Side-chain replacements in a nanobody designed against an LppP/LprE family lipoprotein

The target was an LppP/LprE family lipoprotein from Actinomycetes, possibly a single domain of it.

Target sequence: MDFEWAPEQAELENYDNCAALSWILITARGGTVSTPWQIILFHQGEFIGTATYTSFGFYPNVSRIDDASIEVDYRYPLEGEGNAGASGSAISTFTYDEATGEVIHAGEFPPTQ

Starting nanobody (VHH), numbered sequentially along the chain: QVQLQESGGGLVQAGGSLRLSCAASGSDSSIAVAGWYRQAPGKQRELVAVIYGDATVYADSVKGRFTISRDNAKNTVYLQMDSLRPEDTAVYYCNALLDDDLFKPYWGQGTQVTVSS

The predicted pose of the binder on its target:
């Protein structure tokens, strides 16, 4: 199955210049493998980082917890599934911490194999 | 010392074009994520465009007229602005994350774009 490249119009619907934390979900084009997904994080509309150093090969399900926090359901193949499987679920939260100005991670990431 | 150096702003008539550049210097690391913001007098700073790898995202107000791009060899990000309108008048800022620290954003000093009617 051919990749459908991320359109130039990937949406800003979750970007919010008033929120303590908001995000843009984006995928990089190119490569011979599944295009990875990355979550770009913003505080009051300005870049503060990405959710992770690495990107993950499945679409993460991102939902808002409150003004400063999001929950991310990272999908991954379970042991014994091929790379087309994605029954695994790793739940993370990311919270903007007003005291430090940093984003705090809690929860799990997909296992490294 | 990492620095982002913006250039390419100026005065242009409505319907014209400008190309902004944002070059990263002071590090061996490549730009990982970059974006352009703009701020018109009396308004909040707003996001214009973001690039990550080859993927791009645009504000609705500039879709079809502006193009963000990058040149990895020069560690530089561009904003091609076509079909300019007076409401595009603003100071334009670039913002970037480098590969060595995706949690440390850098900002340029801004470049003025003025579109006369």
């Amino acid at each position: 199955m051919d990749f459908e490249w991320a359109p130039e119009q990937a949406e800003l619907e979750n970007y919010d210049n008033c929120a303590a934390l908001s995000w843009i979900l984006i995928t990089a084009r190119g490569g011979t493998v599944s295009t990875p997904w990355q979550i770009i994080l913003f505080h009051q509309g300005e870049f503060i980082g990405t959710a992770t150093y690495t990107s993950f090969g499945f679409y993460p399900n991102v939902s808002r917890i409150d003004d400063a926090s999001i929950e991310v359901d990272y999908r991954y193949p379970l042991e014994g599934e091929g790379n087309a499987g994605a029954s695994g679920s790793a739940i993370s939260t990311f919270t903007y911490d007003e005291a430090t100005g940093e984003v705090i991670h809690a929860g799990e990431f997909p296992p490294t194999q | 010392q990492v620095q982002l150096q913006e250039s390419g702003g100026g005065l242009v008539q409505a319907g014209g074009s400008l190309r902004l550049s944002c070059a990263a210097s002071g590090s061996d690391s490549s730009i990982a994520v970059a974006g352009w913001y703009r701020q018109a007098p009396g308004k909040q700073r707003e996001l214009v465009a973001v690039i990550y790898g080859d993927a791009t995202v645009y504000a609705d107000s500039v879709k079809g007229r502006f193009t963000i791009s990058r040149d990895n060899a020069k560690n530089t990000v561009y904003l091609q602005m076509d079909s300019l309108r007076p409401e595009d008048t603003a100071v334009y800022y670039c913002n970037a994350l480098l590969d060595d620290d995706l949690f440390k954003p850098y900002w340029g000093q801004g470049t003025q774009v003025t579109v006369s009617s």

All structures and effects were computed, not measured, with each effect obtained by comparing predicted interfaces.

1. Y58M in CDR2 together with N95P in CDR3 was predicted to boost binding. Binder residue 58 only grazed target L12 in either form, while P95, like the asparagine, lay against target F47. Binder Y37 and L97 gained packing on F47, although V50 lost it. A less polar neighbour may have suited this aromatic ring, but the replacements were not tested separately. The mutant became the parent sequence.

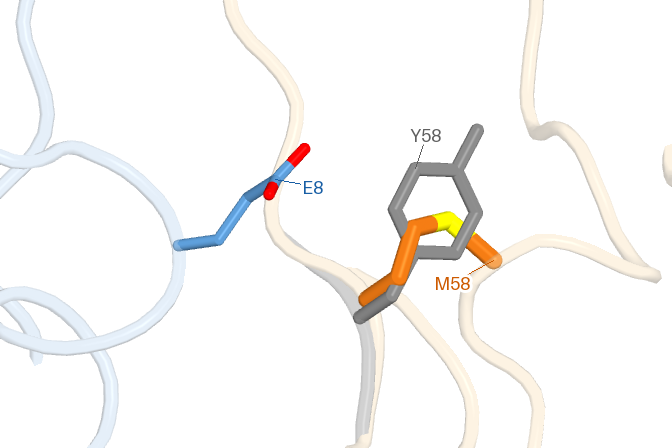
Y58M near target E8, with the old side chain in gray, the new one in orange and target residues in blue. Here and below, any dashes link polar atoms that lie close in one sampled model; only those that persist from model to model count as bonds in the text.

2. With F103R in CDR3, computed binding went up. The phenylalanine had rested on target T52 and Y53. The arginine instead hydrogen-bonded to the backbone of target T50, A51 and V103 and packed against that valine. Its long, donor-rich side chain probably suited the exposed carbonyl groups there. F103R was carried forward.

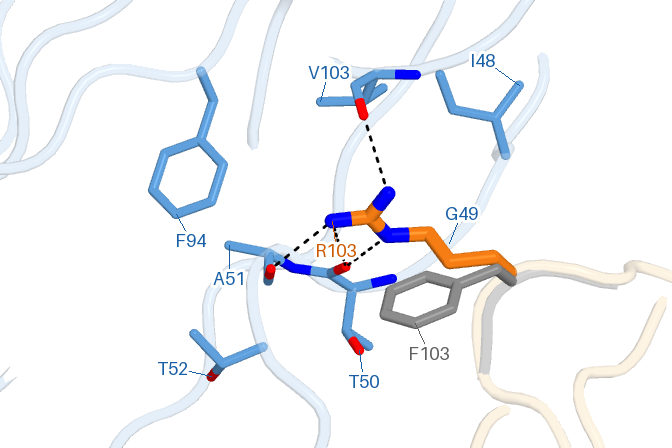
F103R with target I48 to T52, F94 and V103.

3. Y52F in CDR2 with the reversion R103F was predicted to diminish binding sharply. Binder Y52 had packed on target I26, A28 and Q38, and R103 had bonded to the target backbone, but the mutant could not be placed reliably. Since F103 had been tolerated earlier, loss of the tyrosine hydroxyl probably contributed, although the contacts did not show why. The parent sequence was kept.

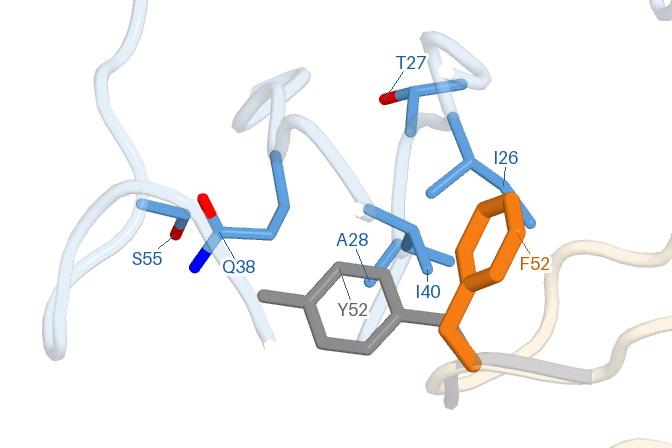
Y52F, overlaid on the parent pose, with target I26, A28, Q38 and neighbours.

4. Computed binding fell steeply with the CDR3 pair P95R and L97D. Both original residues had lain on target F47, with binder L97 also reaching G49, and no dependable pose emerged for the mutant. Burying charged groups against this nonpolar surface was probably costly. Neither replacement was retained.

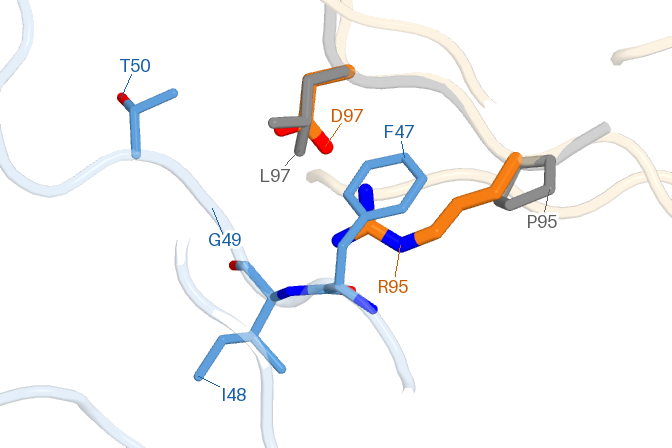
P95R and L97D, overlaid on the parent pose, with target F47 to T50.

5. V57T in CDR2 combined with R103F lowered computed binding. Binder T57 kept the valine's contact with target L12 but not with E11. F103 packed on target T50, T52 and Y53 in place of the arginine's hydrogen bonds. Undoing the gain of mutant 2 could account for the decline, leaving the effect of V57T unresolved. The parent sequence stood.

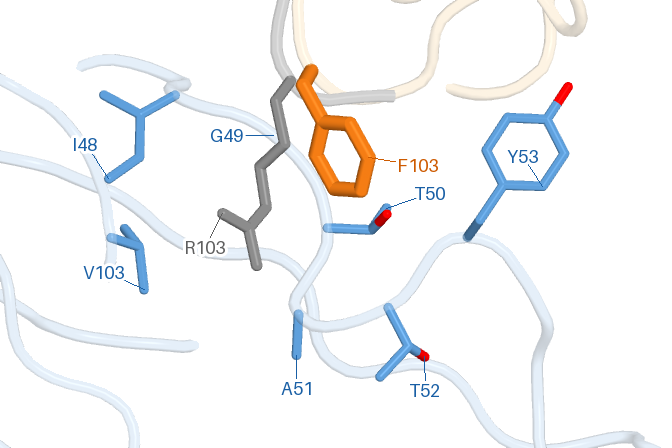
R103F with target I48 to Y53 and V103.

6. V33D in CDR1 with P105D in CDR3 was predicted to diminish binding greatly. Binder V33 had sat at the edge of target I40, F47 and T50, and P105 had packed on target I48. The model found no convincing arrangement for the mutant. Carboxylates were probably ill suited to these largely nonpolar surroundings, though either could have been responsible. Both were discarded.

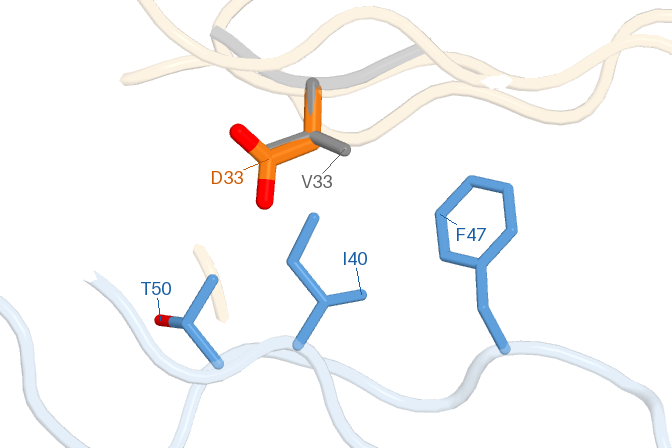
V33D, overlaid on the parent pose, with target I40, F47 and T50.

7. The CDR3 replacements L102F and R103K left computed binding about the same. Binder F102 preserved the main-chain hydrogen bond to target T50 and lay across A51, T52 and Y53. K103 lost the arginine's hydrogen bonds and only brushed target I48 and V103. Either the ring compensated or those bonds were not the whole reason for the arginine's advantage. The parent sequence was unchanged.

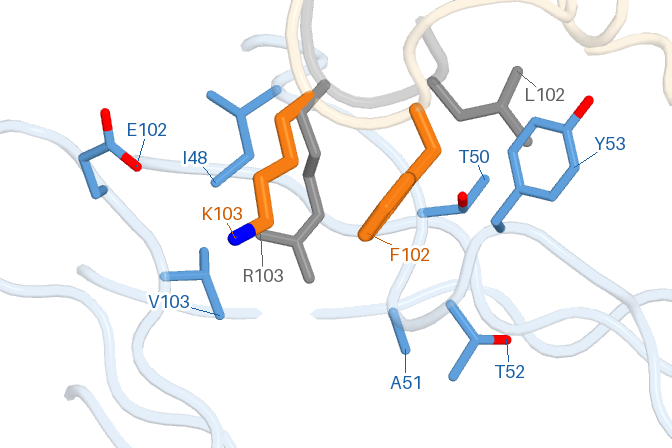
L102F and R103K with target I48, T50 to Y53, E102 and V103.

8. L97F alone was predicted to diminish binding. The ring added target I48 to the leucine's contacts with F47 and G49, but packing was lost between binder P105 and target I48, binder R103 and target V103, and binder Y37 and target E46. The extra bulk appeared to displace its neighbours, and the replacement was dropped.

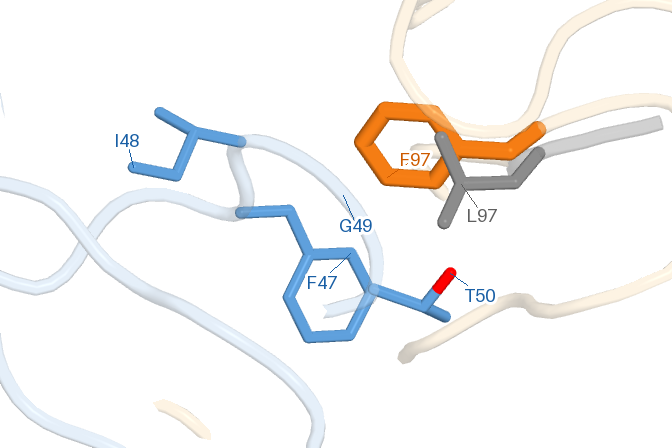
L97F with target F47 to T50.

9. D99E with L102I, both in CDR3, made no appreciable difference to computed binding. Binder D99 had formed a backbone hydrogen bond with target Y53, which E99 scarcely reached. I102 still bonded to target T50 through the main chain, and its packing shifted from T50 and Y53 to T52 and Y53. This part of the loop seemed tolerant of conservative changes. Neither was adopted.

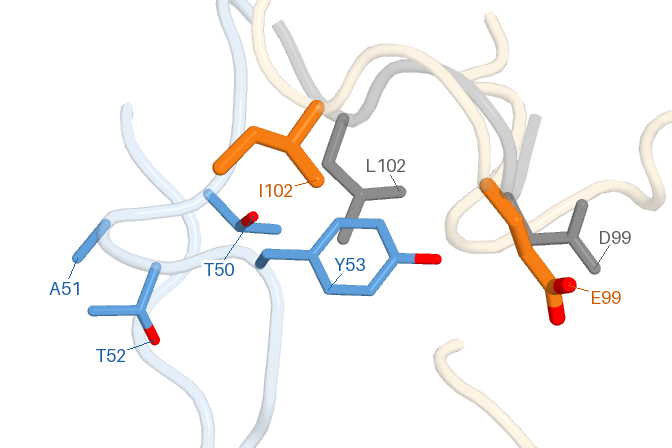
L102I and D99E with target T50 to Y53.

10. Computed binding held roughly steady with L102T. The smaller, more polar residue made no lasting target contact, giving up the leucine's packing and its main-chain bond to target T50. Elsewhere, binder Y52 gained a hydrogen bond to target S55 and binder V33 packed on target I40. These may have offset the losses, or position 102 may have contributed little. The parent sequence kept L102.

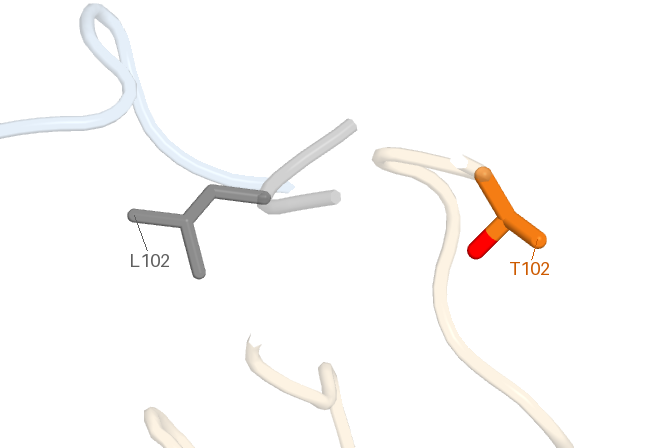
L102T, with the parent binder overlaid on the new pose and no target residue close enough to be drawn.

11. G35H in CDR1 together with L97D caused a large drop in computed binding. Binder H35 packed on target F42 and F47, where the glycine had hardly reached F47. D97 stayed on F47 but lost target G49, and the salt bridge from binder K63 to target E11 disappeared. Crowding by the histidine or burial of the aspartate could explain the result. The mutant was set aside.

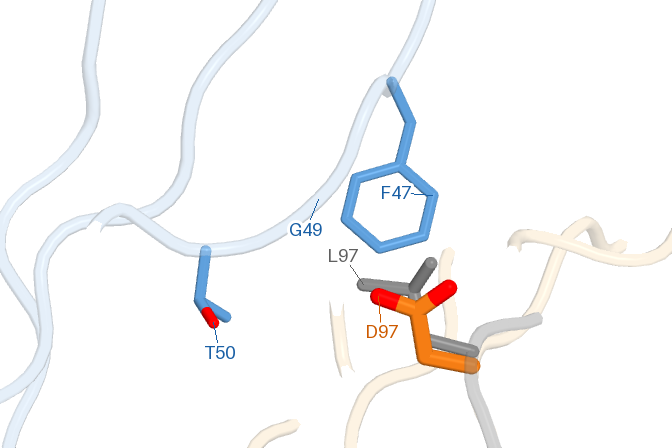
L97D with target F47, G49 and T50.

12. P95V was predicted to have little effect on binding. The valine packed on target F47 as the proline had, and binder V33 gained contact with target I40. A compact nonpolar side chain therefore seemed sufficient, without the proline's backbone constraint. The parent sequence was not updated.

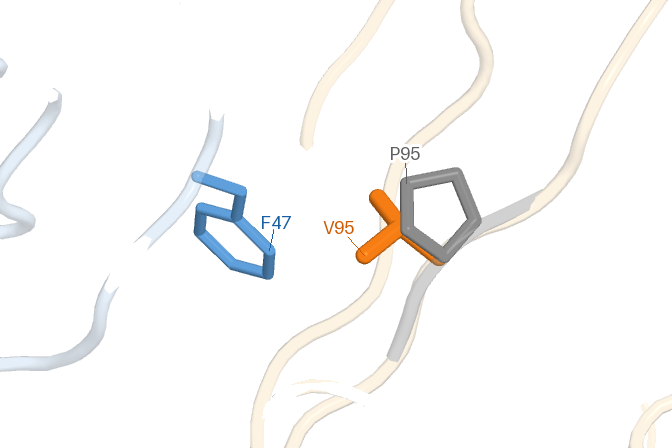
P95V with target F47.

13. For A55V in CDR2 with P95L, computed binding went down markedly. Binder A55 had packed on target I26 and P95 on target F47, and the mutant had no well-defined pose. Both replacements added nonpolar bulk, suggesting that at least one site lacked room for it. Neither was carried forward.

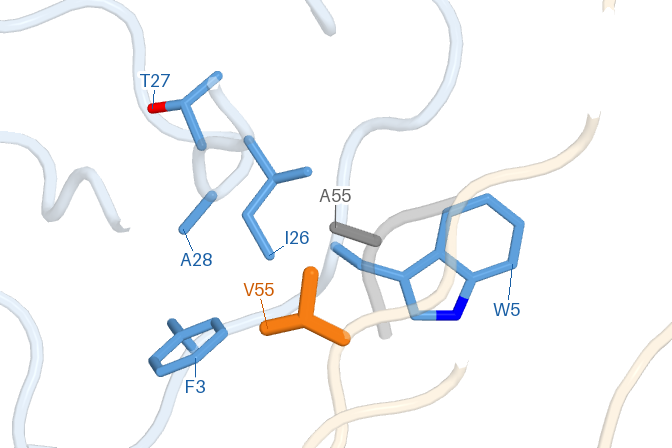
A55V with target F3, W5 and I26 to A28.

14. D54S in CDR2 left predicted binding essentially unaltered. The aspartate had made only glancing contact with target R29 and G30, whereas the serine hydrogen-bonded to the R29 backbone. At this apparently peripheral site, the new bond may merely have replaced one made with water. The parent sequence retained D54.

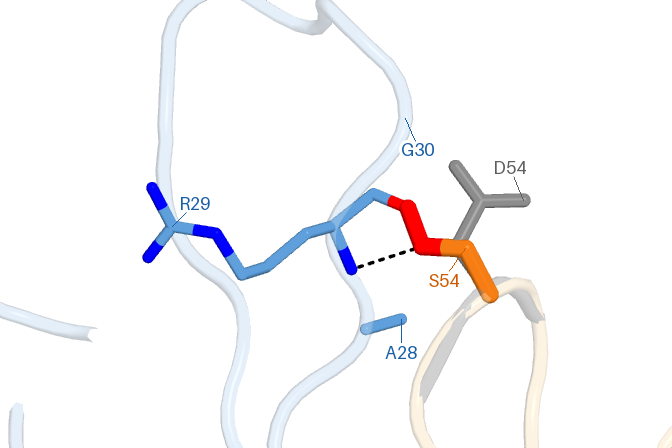
D54S with target A28, R29 and G30.

15. With L102Y, computed binding again stayed about level. The tyrosine kept the main-chain bond to target T50 and widened the leucine's packing to span T50 through Y53. As with the other residues tried at binder position 102, the area covered seemed to matter little. The replacement was not kept.

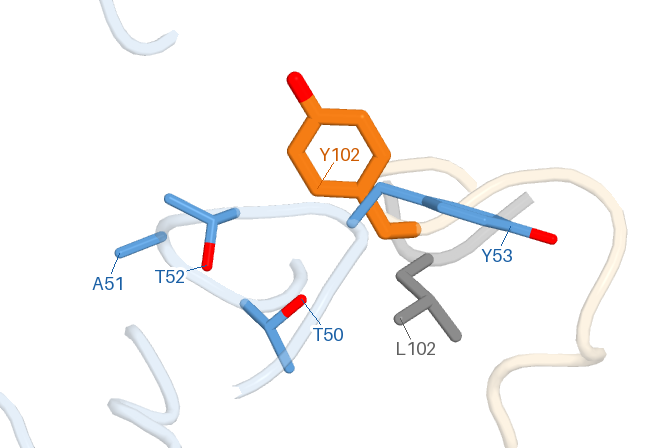
L102Y with target T50 to Y53.

16. P95V combined with L97S was predicted to boost binding. Both new residues lay on target F47, while binder position 97 lost target G49 and binder L102 lost its main-chain bond to target T50. New packing joined binder L47 to target F42, Y52 to target S55 and A55 to target T27. Because P95V alone had been neutral, the gain pointed to L97S, at least alongside V95. A small, uncharged residue may have let the binder settle differently against the target. This mutant became the parent sequence.

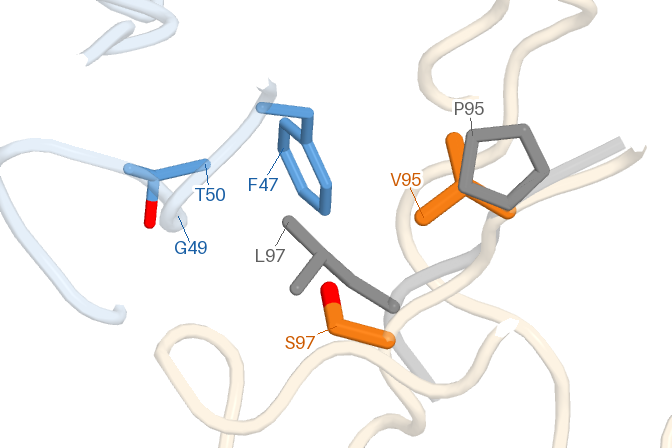
L97S and P95V with target F47, G49 and T50.

17. Computed binding went down with Y52D and the reversion M58Y, both in CDR2. Binder D52 kept target I26 but lost the tyrosine's contacts with Q38 and S55, while position 58 remained marginal. Binder D99 also lost its bond to target Y53. The shorter, charged residue at 52 was the likelier cause, though it was not isolated. The parent sequence was kept.

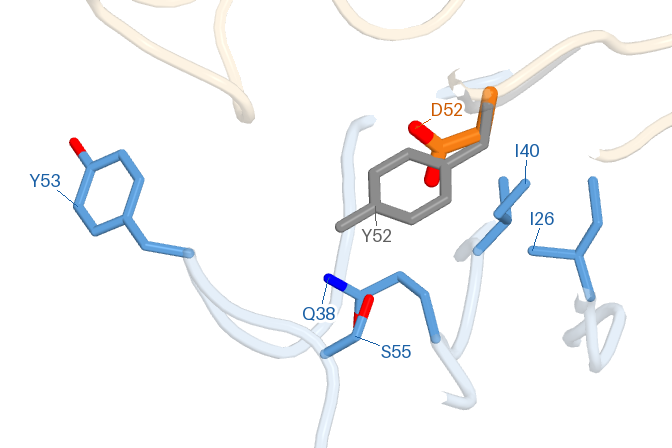
Y52D with target I26, Q38, I40, Y53 and S55.

18. S97W was predicted to diminish binding severely. The serine had fitted against target F47, whereas the tryptophan mutant yielded no trustworthy complex. Together with the decline seen for phenylalanine, this suggested too little space for an aromatic ring at binder position 97. The serine was retained.

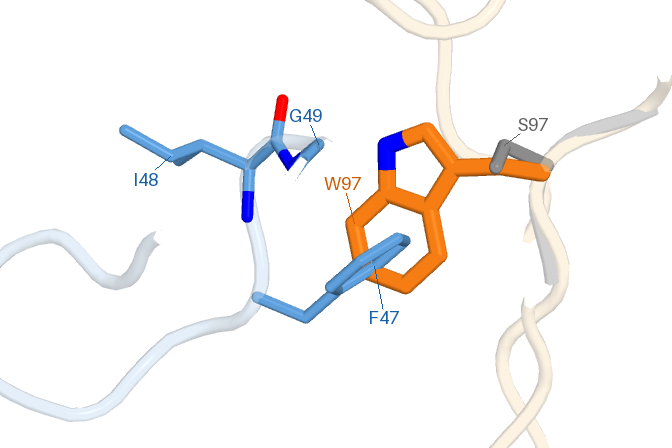
S97W, overlaid on the parent pose, with target F47, I48 and G49.

19. A55S with V95S reduced computed binding. Binder S55 stayed on target I26 and hydrogen-bonded to the T27 backbone, and S95 still touched target F47. However, framework Y37 of the binder lost its hydrogen bonds to the backbone of target G45 and F47, and binder L47 left target F42. A polar residue at 95 may have unsettled this region, but the two replacements could not be separated. Neither was adopted.

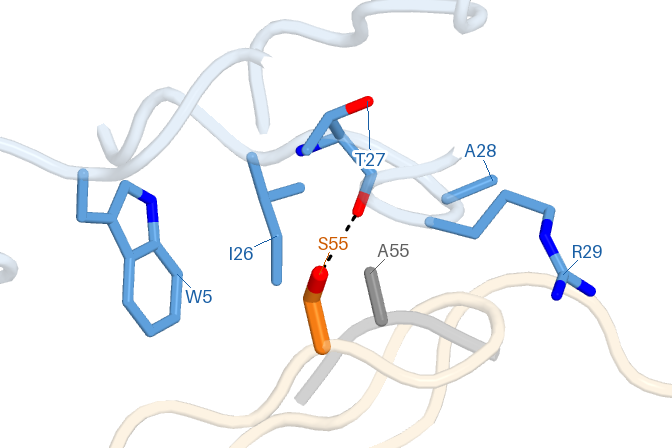
A55S with target W5 and I26 to R29.

The best design overall was mutant 16, which differed from the start by Y58M, N95V, L97S and F103R. Its modelled interface was confident and its predicted binding was far stronger than that of the starting nanobody.

Final sequence: QVQLQESGGGLVQAGGSLRLSCAASGSDSSIAVAGWYRQAPGKQRELVAVIYGDATVMADSVKGRFTISRDNAKNTVYLQMDSLRPEDTAVYYCVASLDDDLRKPYWGQGTQVTVSS

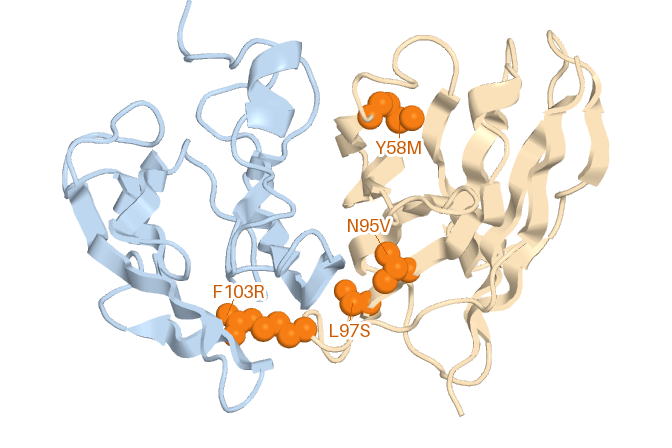
The final complex, with the target in pale blue, the binder in pale orange and side chains differing from the start as orange spheres.

The predictions favored a binder that covered target F47 with compact, uncharged side chains: valine or proline at 95 and, alongside V95, serine at 97, with V33 and P105 completing the patch. Beside it, binder Y37 hydrogen-bonded to the backbone of target G45 and F47, and binder L47 packed on target Y15 and F42, although neither framework residue was varied. Around target I26, the favored binder residues were tyrosine at 52, alanine at 55 and valine at 57, with the caveat that these were only changed in pairs with other replacements. At binder position 103, arginine reaching the backbone of target T50, A51 and V103 was preferred to phenylalanine. Positions 54, 99 and 102 tolerated the replacements tried, without predicted gain.

The predictions most directly disfavored aromatic bulk at binder position 97. From paired replacements, they also argued against charged residues around target F47 and I48, loss of Y52, and enlarging positions 55 and 95 together. Added contacts alone did not reliably raise computed binding.